Reading a nanobody interface with a PemK/MazF family toxin

The target is a PemK/MazF family toxin from a type II toxin-antitoxin system of Actinomycetes: MQYAVEVDGEPDPGEVVWGWVPYEDDPTRGKDRPVLLLAHHDSEWVGLMLSSQDHTRDPEREARHGRHWMDVGAGGWDREGRPSEVRLDRLLRLDDASIRREGAALPRPVFDQVVARAKQFHDLG

The starting binder is a nanobody (VHH): QLQLVESGGGLVQAGGSMRLSCAASRNVGGMLVGWHRQAPGKQRELVAKILGDSAIYADSVKGRFTISRDNTKNTVYLQMNSLKVEDTAVYYCAAETILTRHTYWGQGTQVTVSS

Here is the predicted structure of the unmutated complex.
Amino acid sequence: MQYAVEVDGEPDPGEVVWGWVPYEDDPTRGKDRPVLLLAHHDSEWVGLMLSSQDHTRDPEREARHGRHWMDVGAGGWDREGRPSEVRLDRLLRLDDASIRREGAALPRPVFDQVVARAKQFHDLG
Amino acid sequence: QLQLVESGGGLVQAGGSMRLSCAASRNVGGMLVGWHRQAPGKQRELVAKILGDSAIYADSVKGRFTISRDNTKNTVYLQMNSLKVEDTAVYYCAAETILTRHTYWGQGTQVTVSS
Repeated sequence: MQYAVEVDGEPDPGEVVWGWVPYEDDPTRGKDRPVLLLAHHDSEWVGLMLSSQDHTRDPEREARHGRHWMDVGAGGWDREGRPSEVRLDRLLRLDDASIRREGAALPRPVFDQVVARAKQFHDLG
Repeated sequence: QLQLVESGGGLVQAGGSMRLSCAASRNVGGMLVGWHRQAPGKQRELVAKILGDSAIYADSVKGRFTISRDNTKNTVYLQMNSLKVEDTAVYYCAAETILTRHTYWGQGTQVTVSS
């Protein structure tokens, strides 16, 4: 997979979009969250959720619950300019009709680092 | 590489149930894994696919088939209920890498639904 961020008529890998992310413990509930797009398959995107909460303050506690995070900095996906982190261990699937684009993206080096770290949890190819 | 081995096929009467298994030689949890089928004289078609907790089904099997997986056994299942003669086909397991789009295929297992 190659980084390909162009703000055009279709989303690209490396772009951050908004979408509904179900809670793991109660999929009937969820939250609208920024999602980093990794790859497109059959009218659907595979991605990783972002959060402005600082889970990296106690990474051992998060890891004991199977959650692994990486800082990705701030960007156009957060109107308040807060730094974000990406969750590496949970792959999400979003269909094309369910995402909202704002033209925001990770810088290429940060995206590459996210992909490298996500491969520790997933056989992405 | 990755090897996929299907099992569980055979002969079943219409209205019956059957569960197919796809054993992977290694963890496929980060892959798009699914079942395809090919009936005599027809093209291979998608039956169901799963990534994480999210599954998609062909319209012809919705409500009758369920795809699931057991990551501790590196195994993906297809539970087939309310089987019809039209479900007769060779069923293939497939796993596709998310980033490089490489697809691994199993050898297939025959499912025959008799009236």

Residues are numbered sequentially along each chain, without an antibody numbering scheme. All structures and effects on binding in this ranked series of variants come from calculation, and none is measured.

The site on the target includes the strand residues His41, Glu44, Val46 and Arg93, the loop residue Asp42, and a C-terminal tail ending in Asp123, Leu124 and Gly125. The binder's CDR3 runs along that tail, where its Ile98 and Leu99 form backbone hydrogen bonds with target Leu124. CDR2 lies against the strands and pairs its Lys49 with target Asp42. In CDR1, Leu32 rests on target His41, and Arg26 forms a salt bridge with target Asp123.

What happens if the binder takes three swaps at once: arginine 26 to tyrosine, asparagine 27 to tyrosine and arginine 101 to histidine?

Prediction: The variant underperforms the starting design in silico. Originally, Arg26 pairs with target Asp123, Asn27 grazes the same residue, and Arg101 in CDR3 leans on target His41. The variant has no reliably modelled position on the target. Tyrosine cannot replace the salt bridge, which may contribute, but the three effects cannot be separated.

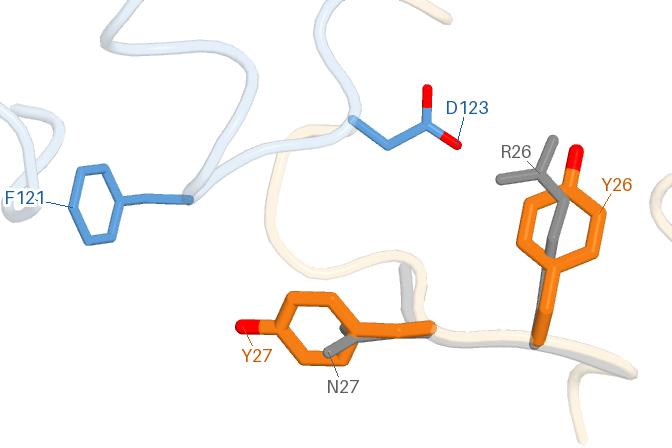
Arginine 26 and asparagine 27 to tyrosine, overlaid on the earlier pose near target Phe121 and Asp123, with old side chains gray, new ones orange and target residues blue. These views use one predicted model apiece and draw its polar contacts as dashes; the text counts only contacts that most of the models share.

How does the binder respond to leucine 32 to phenylalanine, in CDR1?

Prediction: This swap is predicted to boost binding greatly. Leucine lies against target His41 alone, whereas phenylalanine also reaches target Val46 and Arg93. Elsewhere, binder Arg101 gains a salt bridge with target Asp42. The broad, flat ring probably covers the strand surface more fully than leucine can. With Phe32, this becomes the best design so far.

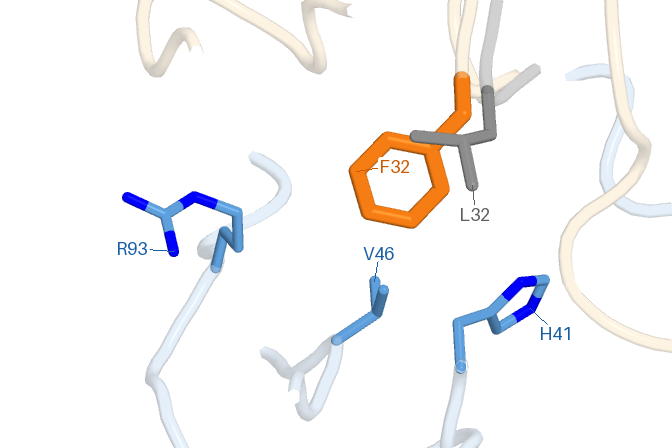
Leucine 32 to phenylalanine, beside target His41, Val46 and Arg93.

What follows from combining glycine 30 to aspartate, serine 54 to glutamine and threonine 100 to valine, one in each CDR?

Prediction: The calculation strongly disfavors the combination. Asp30 makes hydrogen bonds to target His122 and the backbone of Asp123, which glycine only brushes. However, Gln54 lacks serine's hydrogen bond to target Arg93, while Val100 sits on target Gly125 as threonine does. The binder also loses its Lys49 salt bridge and the tail contacts of Met31 and Thr97, so the new bonds seem to come at a wider cost.

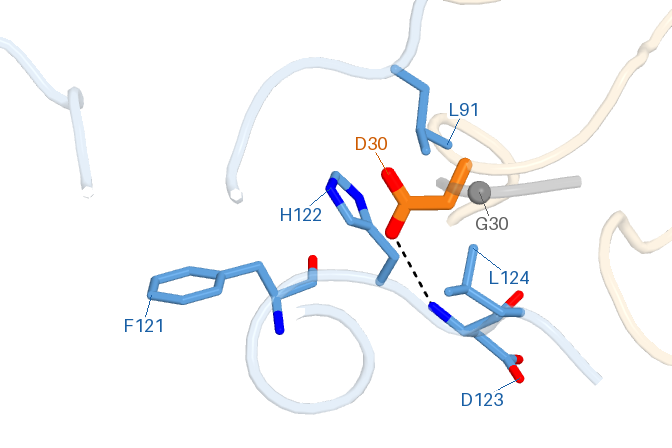
Glycine 30 to aspartate, among target Leu91, His122, Asp123 and Leu124.

Within CDR3, what is the effect of threonine 97 to arginine together with isoleucine 98 to leucine?

Prediction: Binding is expected to diminish sharply. In the best design so far, Thr97 touches target Gly125, while Ile98 nestles against target Val46 and Leu124 and hydrogen bonds through its backbone to His41 and Leu124. No dependable complex emerges for the variant. A long charged side chain, or altered branching next door, could upset this fit.

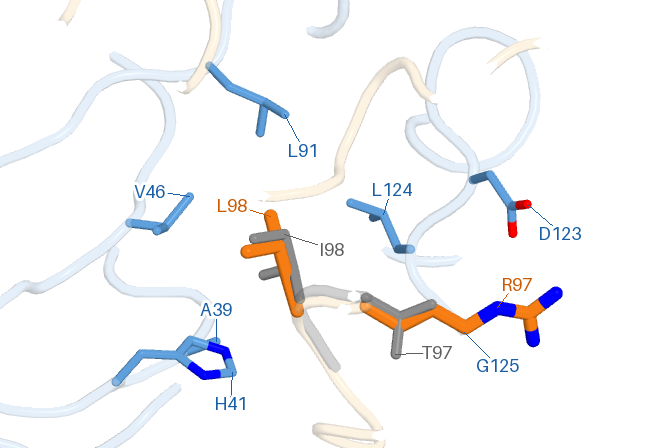
Threonine 97 to arginine and isoleucine 98 to leucine, near target His41, Val46, Leu124 and Gly125.

What about isoleucine 98 to valine on its own?

Prediction: Computed binding is essentially unchanged. Valine keeps the backbone hydrogen bonds and still meets target Val46 and Leu124. Both side chains are nonpolar and branch at the beta carbon, so isoleucine's extra carbon appears dispensable. The best design so far retains Ile98.

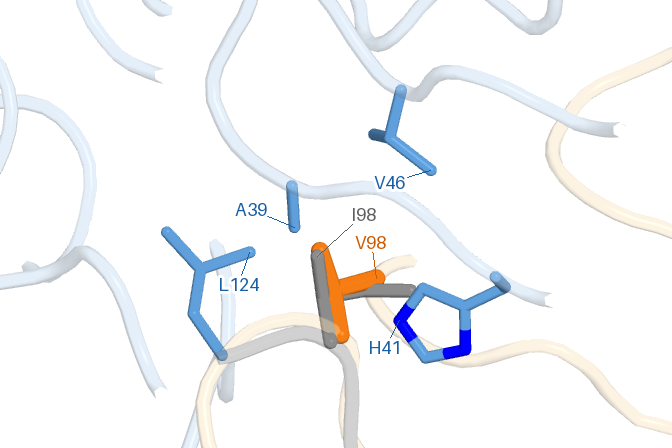
Isoleucine 98 to valine, with target Ala39, His41, Val46 and Leu124.

How does isoleucine 98 to threonine fare alongside arginine 101 to leucine?

Prediction: This pair underperforms by a wide margin in silico, and the variant cannot be placed on the target with confidence. Threonine resembles valine in shape but would bring a hydroxyl to the nonpolar target residues Val46 and Leu124. Leucine, meanwhile, cannot keep Arg101's salt bridge with target Asp42. Either change could be responsible.

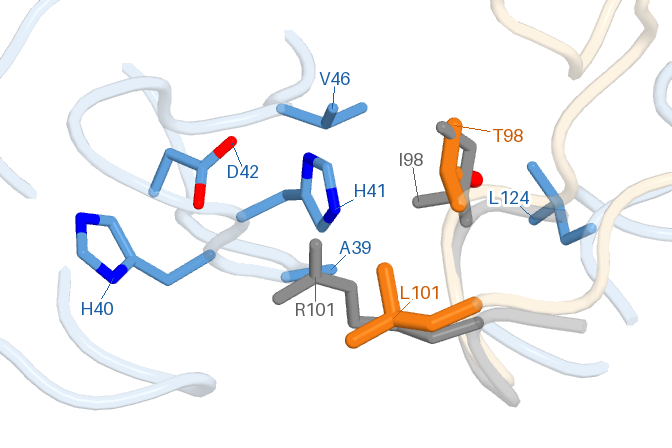
Isoleucine 98 to threonine and arginine 101 to leucine, near target His41, Asp42, Val46 and Leu124.

In CDR2, what comes of glycine 52 to glutamine?

Prediction: The calculation has no clear preference. Glycine makes no lasting contact, while glutamine lies against target Leu91 and hydrogen bonds to the backbones of Asp89 and Leu91. Binder Leu51 and Leu99 gain contacts too, but Ile56 leaves target Glu44 and Arg101 loses its salt bridge. Gains and losses may cancel, and the variant is set aside.

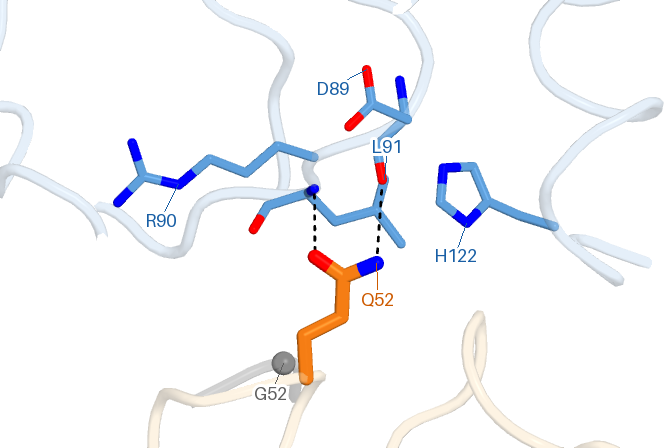
Glycine 52 to glutamine, beside target Asp89, Arg90, Leu91 and His122.

Back in CDR3, what does isoleucine 98 to tyrosine do?

Prediction: Tyrosine is heavily disfavored by the calculation. The modelled complex is too uncertain to show new contacts. Since valine is tolerated here, a reasonable inference is that the space by target Val46 and Leu124 suits a compact nonpolar group better than a large ring tipped with a hydroxyl.

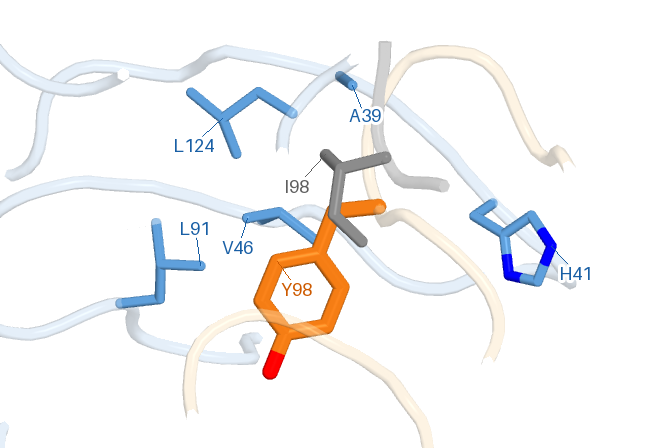
Isoleucine 98 to tyrosine, among target Ala39, His41, Val46, Leu91 and Leu124.

Suppose the swaps are glycine 30 to valine in CDR1 and glutamate 96 to asparagine in CDR3. What then?

Prediction: Together they are predicted to diminish binding severely. Beforehand, Gly30 skims target Leu91 and the tail, and Glu96 rests on target His41. Afterward there is no trustworthy arrangement to inspect. Both variants that replace Gly30 fare poorly, hinting that its small size or flexibility matters, though neither changes it alone.

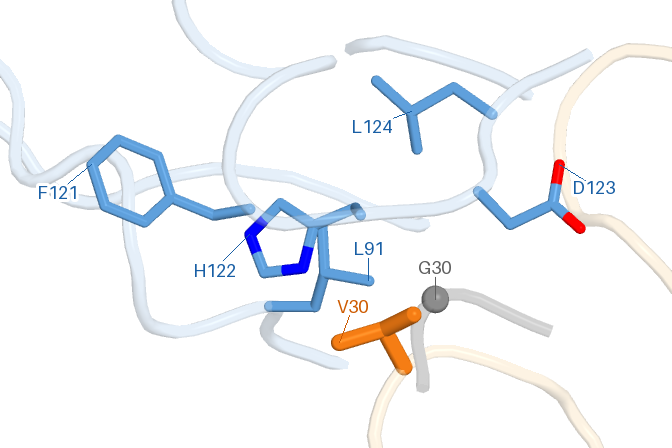
Glycine 30 to valine, near target Leu91, His122, Asp123 and Leu124.

What is the result of leucine 99 to isoleucine, which moves a branch point in CDR3?

Prediction: In silico, the variant greatly underperforms the best design so far. Like leucine, isoleucine touches target Leu124 and shares a backbone hydrogen bond with it, and it adds a contact with target Met1. These contacts do not explain the drop.

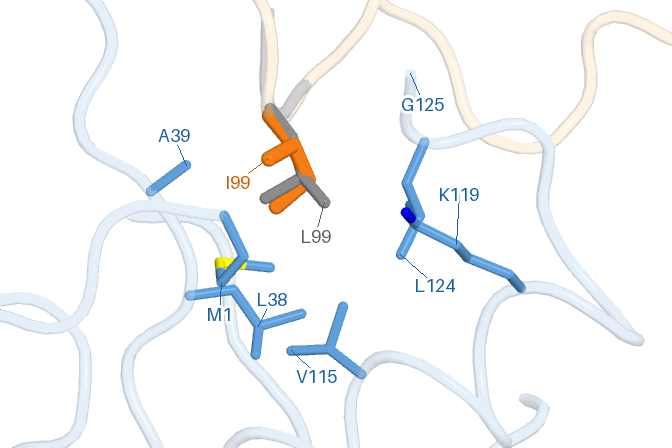
Leucine 99 to isoleucine, with target Met1, Leu38, Val115, Lys119 and Leu124.

How do methionine 31 to asparagine, leucine 51 to phenylalanine and leucine 99 to tyrosine work out together?

Prediction: The trio is strongly disfavored by the calculation, which finds no convincing placement for it. The original residues span all three CDRs, with Met31 on target Asp123, Leu51 on target Val46 and Leu99 on target Leu124. The rings may crowd spaces that fit leucine, but no single swap can be blamed.

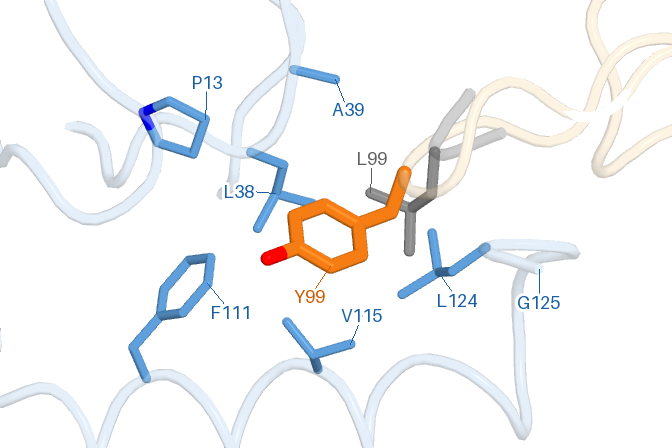
Leucine 99 to tyrosine, among target Pro13, Leu38, Phe111, Val115 and Leu124.

What if the variant carries isoleucine 56 to tyrosine, leucine 99 to glutamate and threonine 100 to leucine?

Prediction: Modelled binding diminishes steeply. Ile56 in CDR2 ordinarily lies across target Glu44 and Arg93, while Leu99 and Thr100 follow the tail. Where their replacements sit is uncertain. A charged glutamate beside nonpolar target Leu124 is a plausible liability, although the two bulkier residues may also matter.

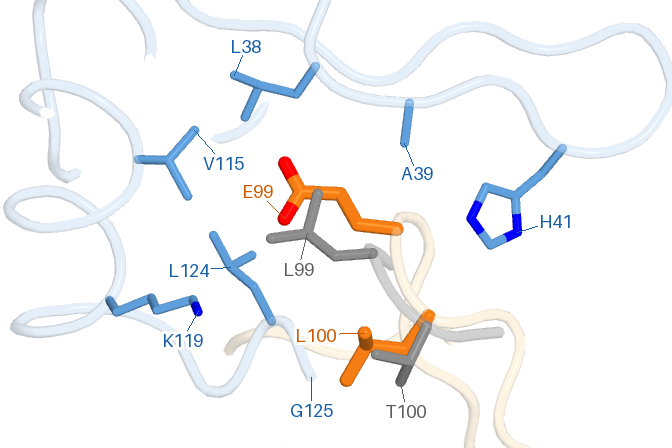
Leucine 99 to glutamate and threonine 100 to leucine, overlaid on the earlier pose near target Leu38, Lys119, Leu124 and Gly125.

Where does a variant with glycine 52 to glutamine, isoleucine 56 to arginine and histidine 102 to glutamate stand?

Prediction: It outperforms the best design so far in silico. Gln52 again bonds to the target backbone at Asp89 and Leu91. Arg56 forms salt bridges with target Glu44 and Asp95, which isoleucine cannot do, though it lies against the similarly charged target Arg93. Position 102 in CDR3 has no stable contact before or after, and binder Arg101 loses its salt bridge. Since Gln52 alone is neutral, the gain seems to need at least one of its companions. All three swaps carry forward.

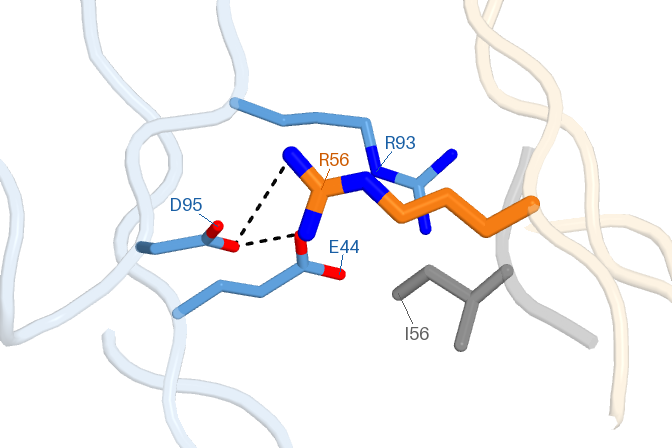
Isoleucine 56 to arginine, beside target Glu44, Arg93 and Asp95.

From this design, what does glutamine 52 to valine bring?

Prediction: The calculation disfavors valine. Its side chain cannot make glutamine's hydrogen bonds, and it only grazes target Leu91 and Arg93. Binder Phe32 also loses contact with target Val46 and Arg93, as does binder Leu51 with target Leu91. This suggests that Gln52 helps keep neighboring residues seated.

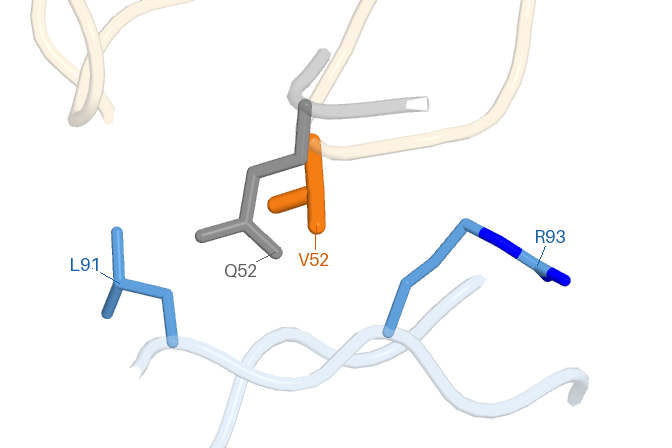
Glutamine 52 to valine, with the earlier binder overlaid on the new pose near target Leu91 and Arg93.

How does CDR3 take glutamate 96 to threonine with threonine 97 to leucine?

Prediction: These swaps are expected to boost binding. Thr96 makes lighter contact with target His41 than glutamate does, while Leu97 keeps threonine's contacts with target Leu124 and Gly125 and adds Asp123. Wider coverage of the tail could help, as could removing a negative charge near an acidic site. Both swaps enter the best design so far.

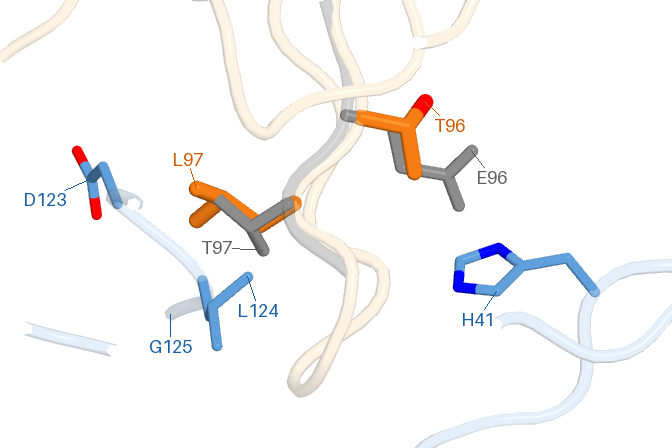
Glutamate 96 to threonine and threonine 97 to leucine, with target His41, Asp123, Leu124 and Gly125.

What happens with arginine 56 to serine and leucine 97 to threonine?

Prediction: The variant is favored by the calculation, and both swaps are kept. Ser56 gives up the salt bridges with target Glu44 and Asp95 but hydrogen bonds to target Arg93, against which binder Ser54 now settles. Thr97 lets go of target Asp123. Relief of the repulsion between the two arginines may outweigh the lost bridges, though the swaps are not tested apart. Leu97 is evidently not essential to a well-ranked design.

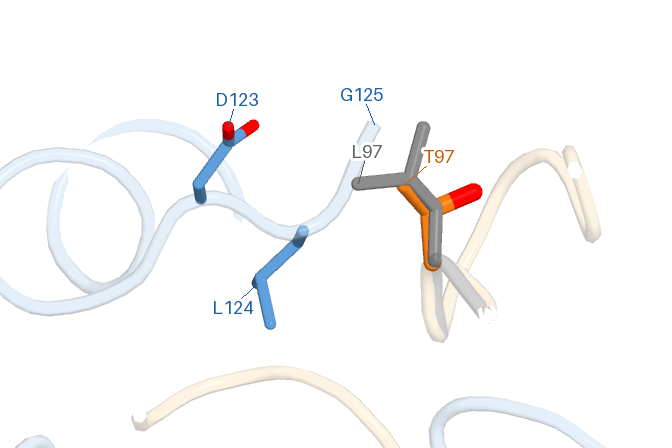
Leucine 97 to threonine, beside target Asp123, Leu124 and Gly125.

What is the effect of glutamine 52 to serine with serine 56 to alanine, both in CDR2?

Prediction: Computed binding diminishes markedly. Ser52 still bonds to the backbone of target Leu91 but no longer to Asp89, and Ala56 has no hydroxyl to offer target Arg93. That arginine also loses its contact with binder Leu51 and its bond to the backbone of binder Ser54. New links, from binder Asp53 to target Arg90 and from the binder's Ala55 backbone to target Arg93, apparently fail to compensate.

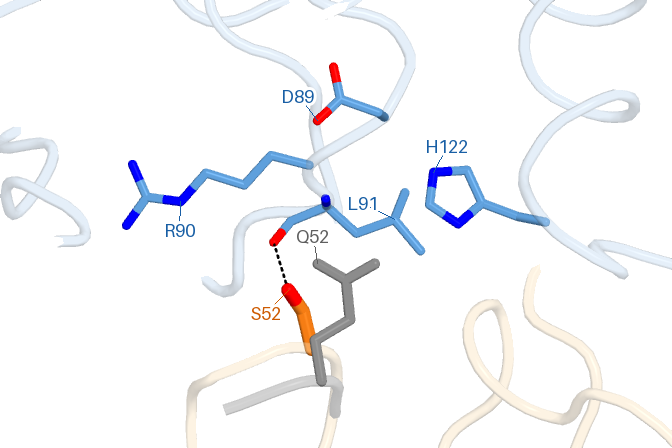
Glutamine 52 to serine, near target Asp89, Arg90, Leu91 and His122.

How does serine 56 to leucine fare when paired with leucine 99 to isoleucine?

Prediction: The pair underperforms in silico. Leu56 merely brushes target Glu44 and Arg93, losing serine's hydrogen bond, and binder Leu51 and Ser54 again loosen their hold on Arg93. Ile99 stays on target Leu124 but lacks the contact that leucine makes with target Leu38 in this design. Either loss could contribute.

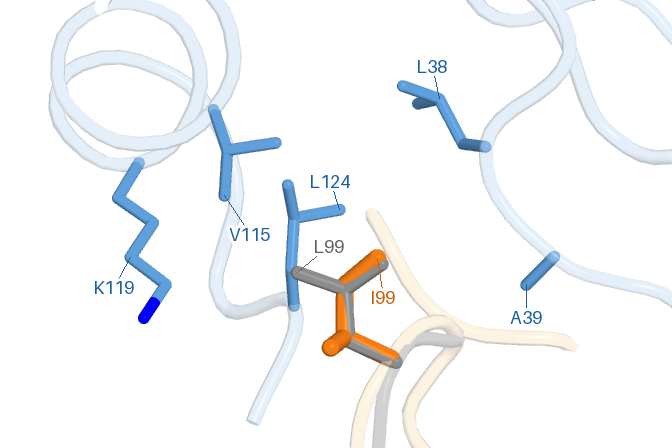
Leucine 99 to isoleucine, among target Leu38, Ala39, Val115, Lys119 and Leu124.

The best design overall differs from the start by leucine 32 to phenylalanine, glycine 52 to glutamine, isoleucine 56 to serine, glutamate 96 to threonine and histidine 102 to glutamate. It far outperforms the starting design in silico, and its interface is modelled with confidence.

Its sequence is: QLQLVESGGGLVQAGGSMRLSCAASRNVGGMFVGWHRQAPGKQRELVAKILQDSASYADSVKGRFTISRDNTKNTVYLQMNSLKVEDTAVYYCAATTILTRETYWGQGTQVTVSS

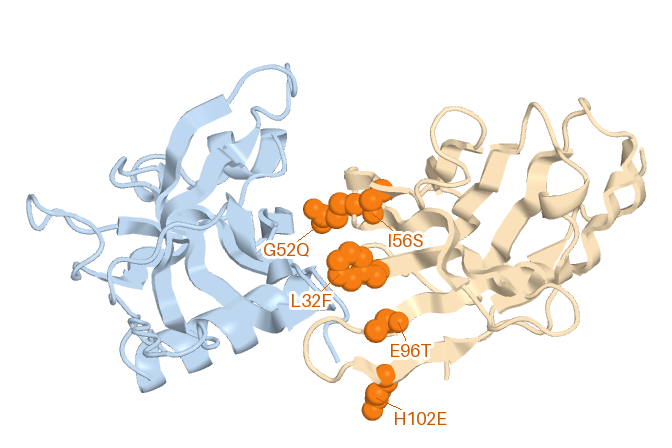
The whole final complex, with the target pale blue, the binder pale orange and the side chains that differ from the start as orange spheres.

Against this target, the predictions favor a CDR3 that pairs its backbone with the C-terminal tail, using a compact nonpolar isoleucine or valine at position 98 and leucine at 99. In CDR1 they favor phenylalanine at 32, spanning target His41, Val46 and Arg93, which is the only swap to give a large gain by itself. In CDR2 they favor glutamine at 52, long enough to bond to the target backbone at both Asp89 and Leu91, and small hydroxyl side chains at 54 and 56 facing target Arg93, though the support for these serines comes from combined swaps. Binder Arg26 and Lys49 supply positive partners for the target's acidic residues, and Leu51 adds nonpolar contact. Thr96 and Glu102 belong to the best design, but their separate contributions are unknown.

The clearest things to avoid in the binder, according to the predictions, are tyrosine at 98, isoleucine at 99 and valine in place of Gln52. Replacing Gly30 or Arg101 also looks risky, although both change only alongside other residues. Chemical resemblance and added contacts are incomplete guides here: an isomer of leucine can be strongly disfavored, and a design can rank higher after giving up salt bridges.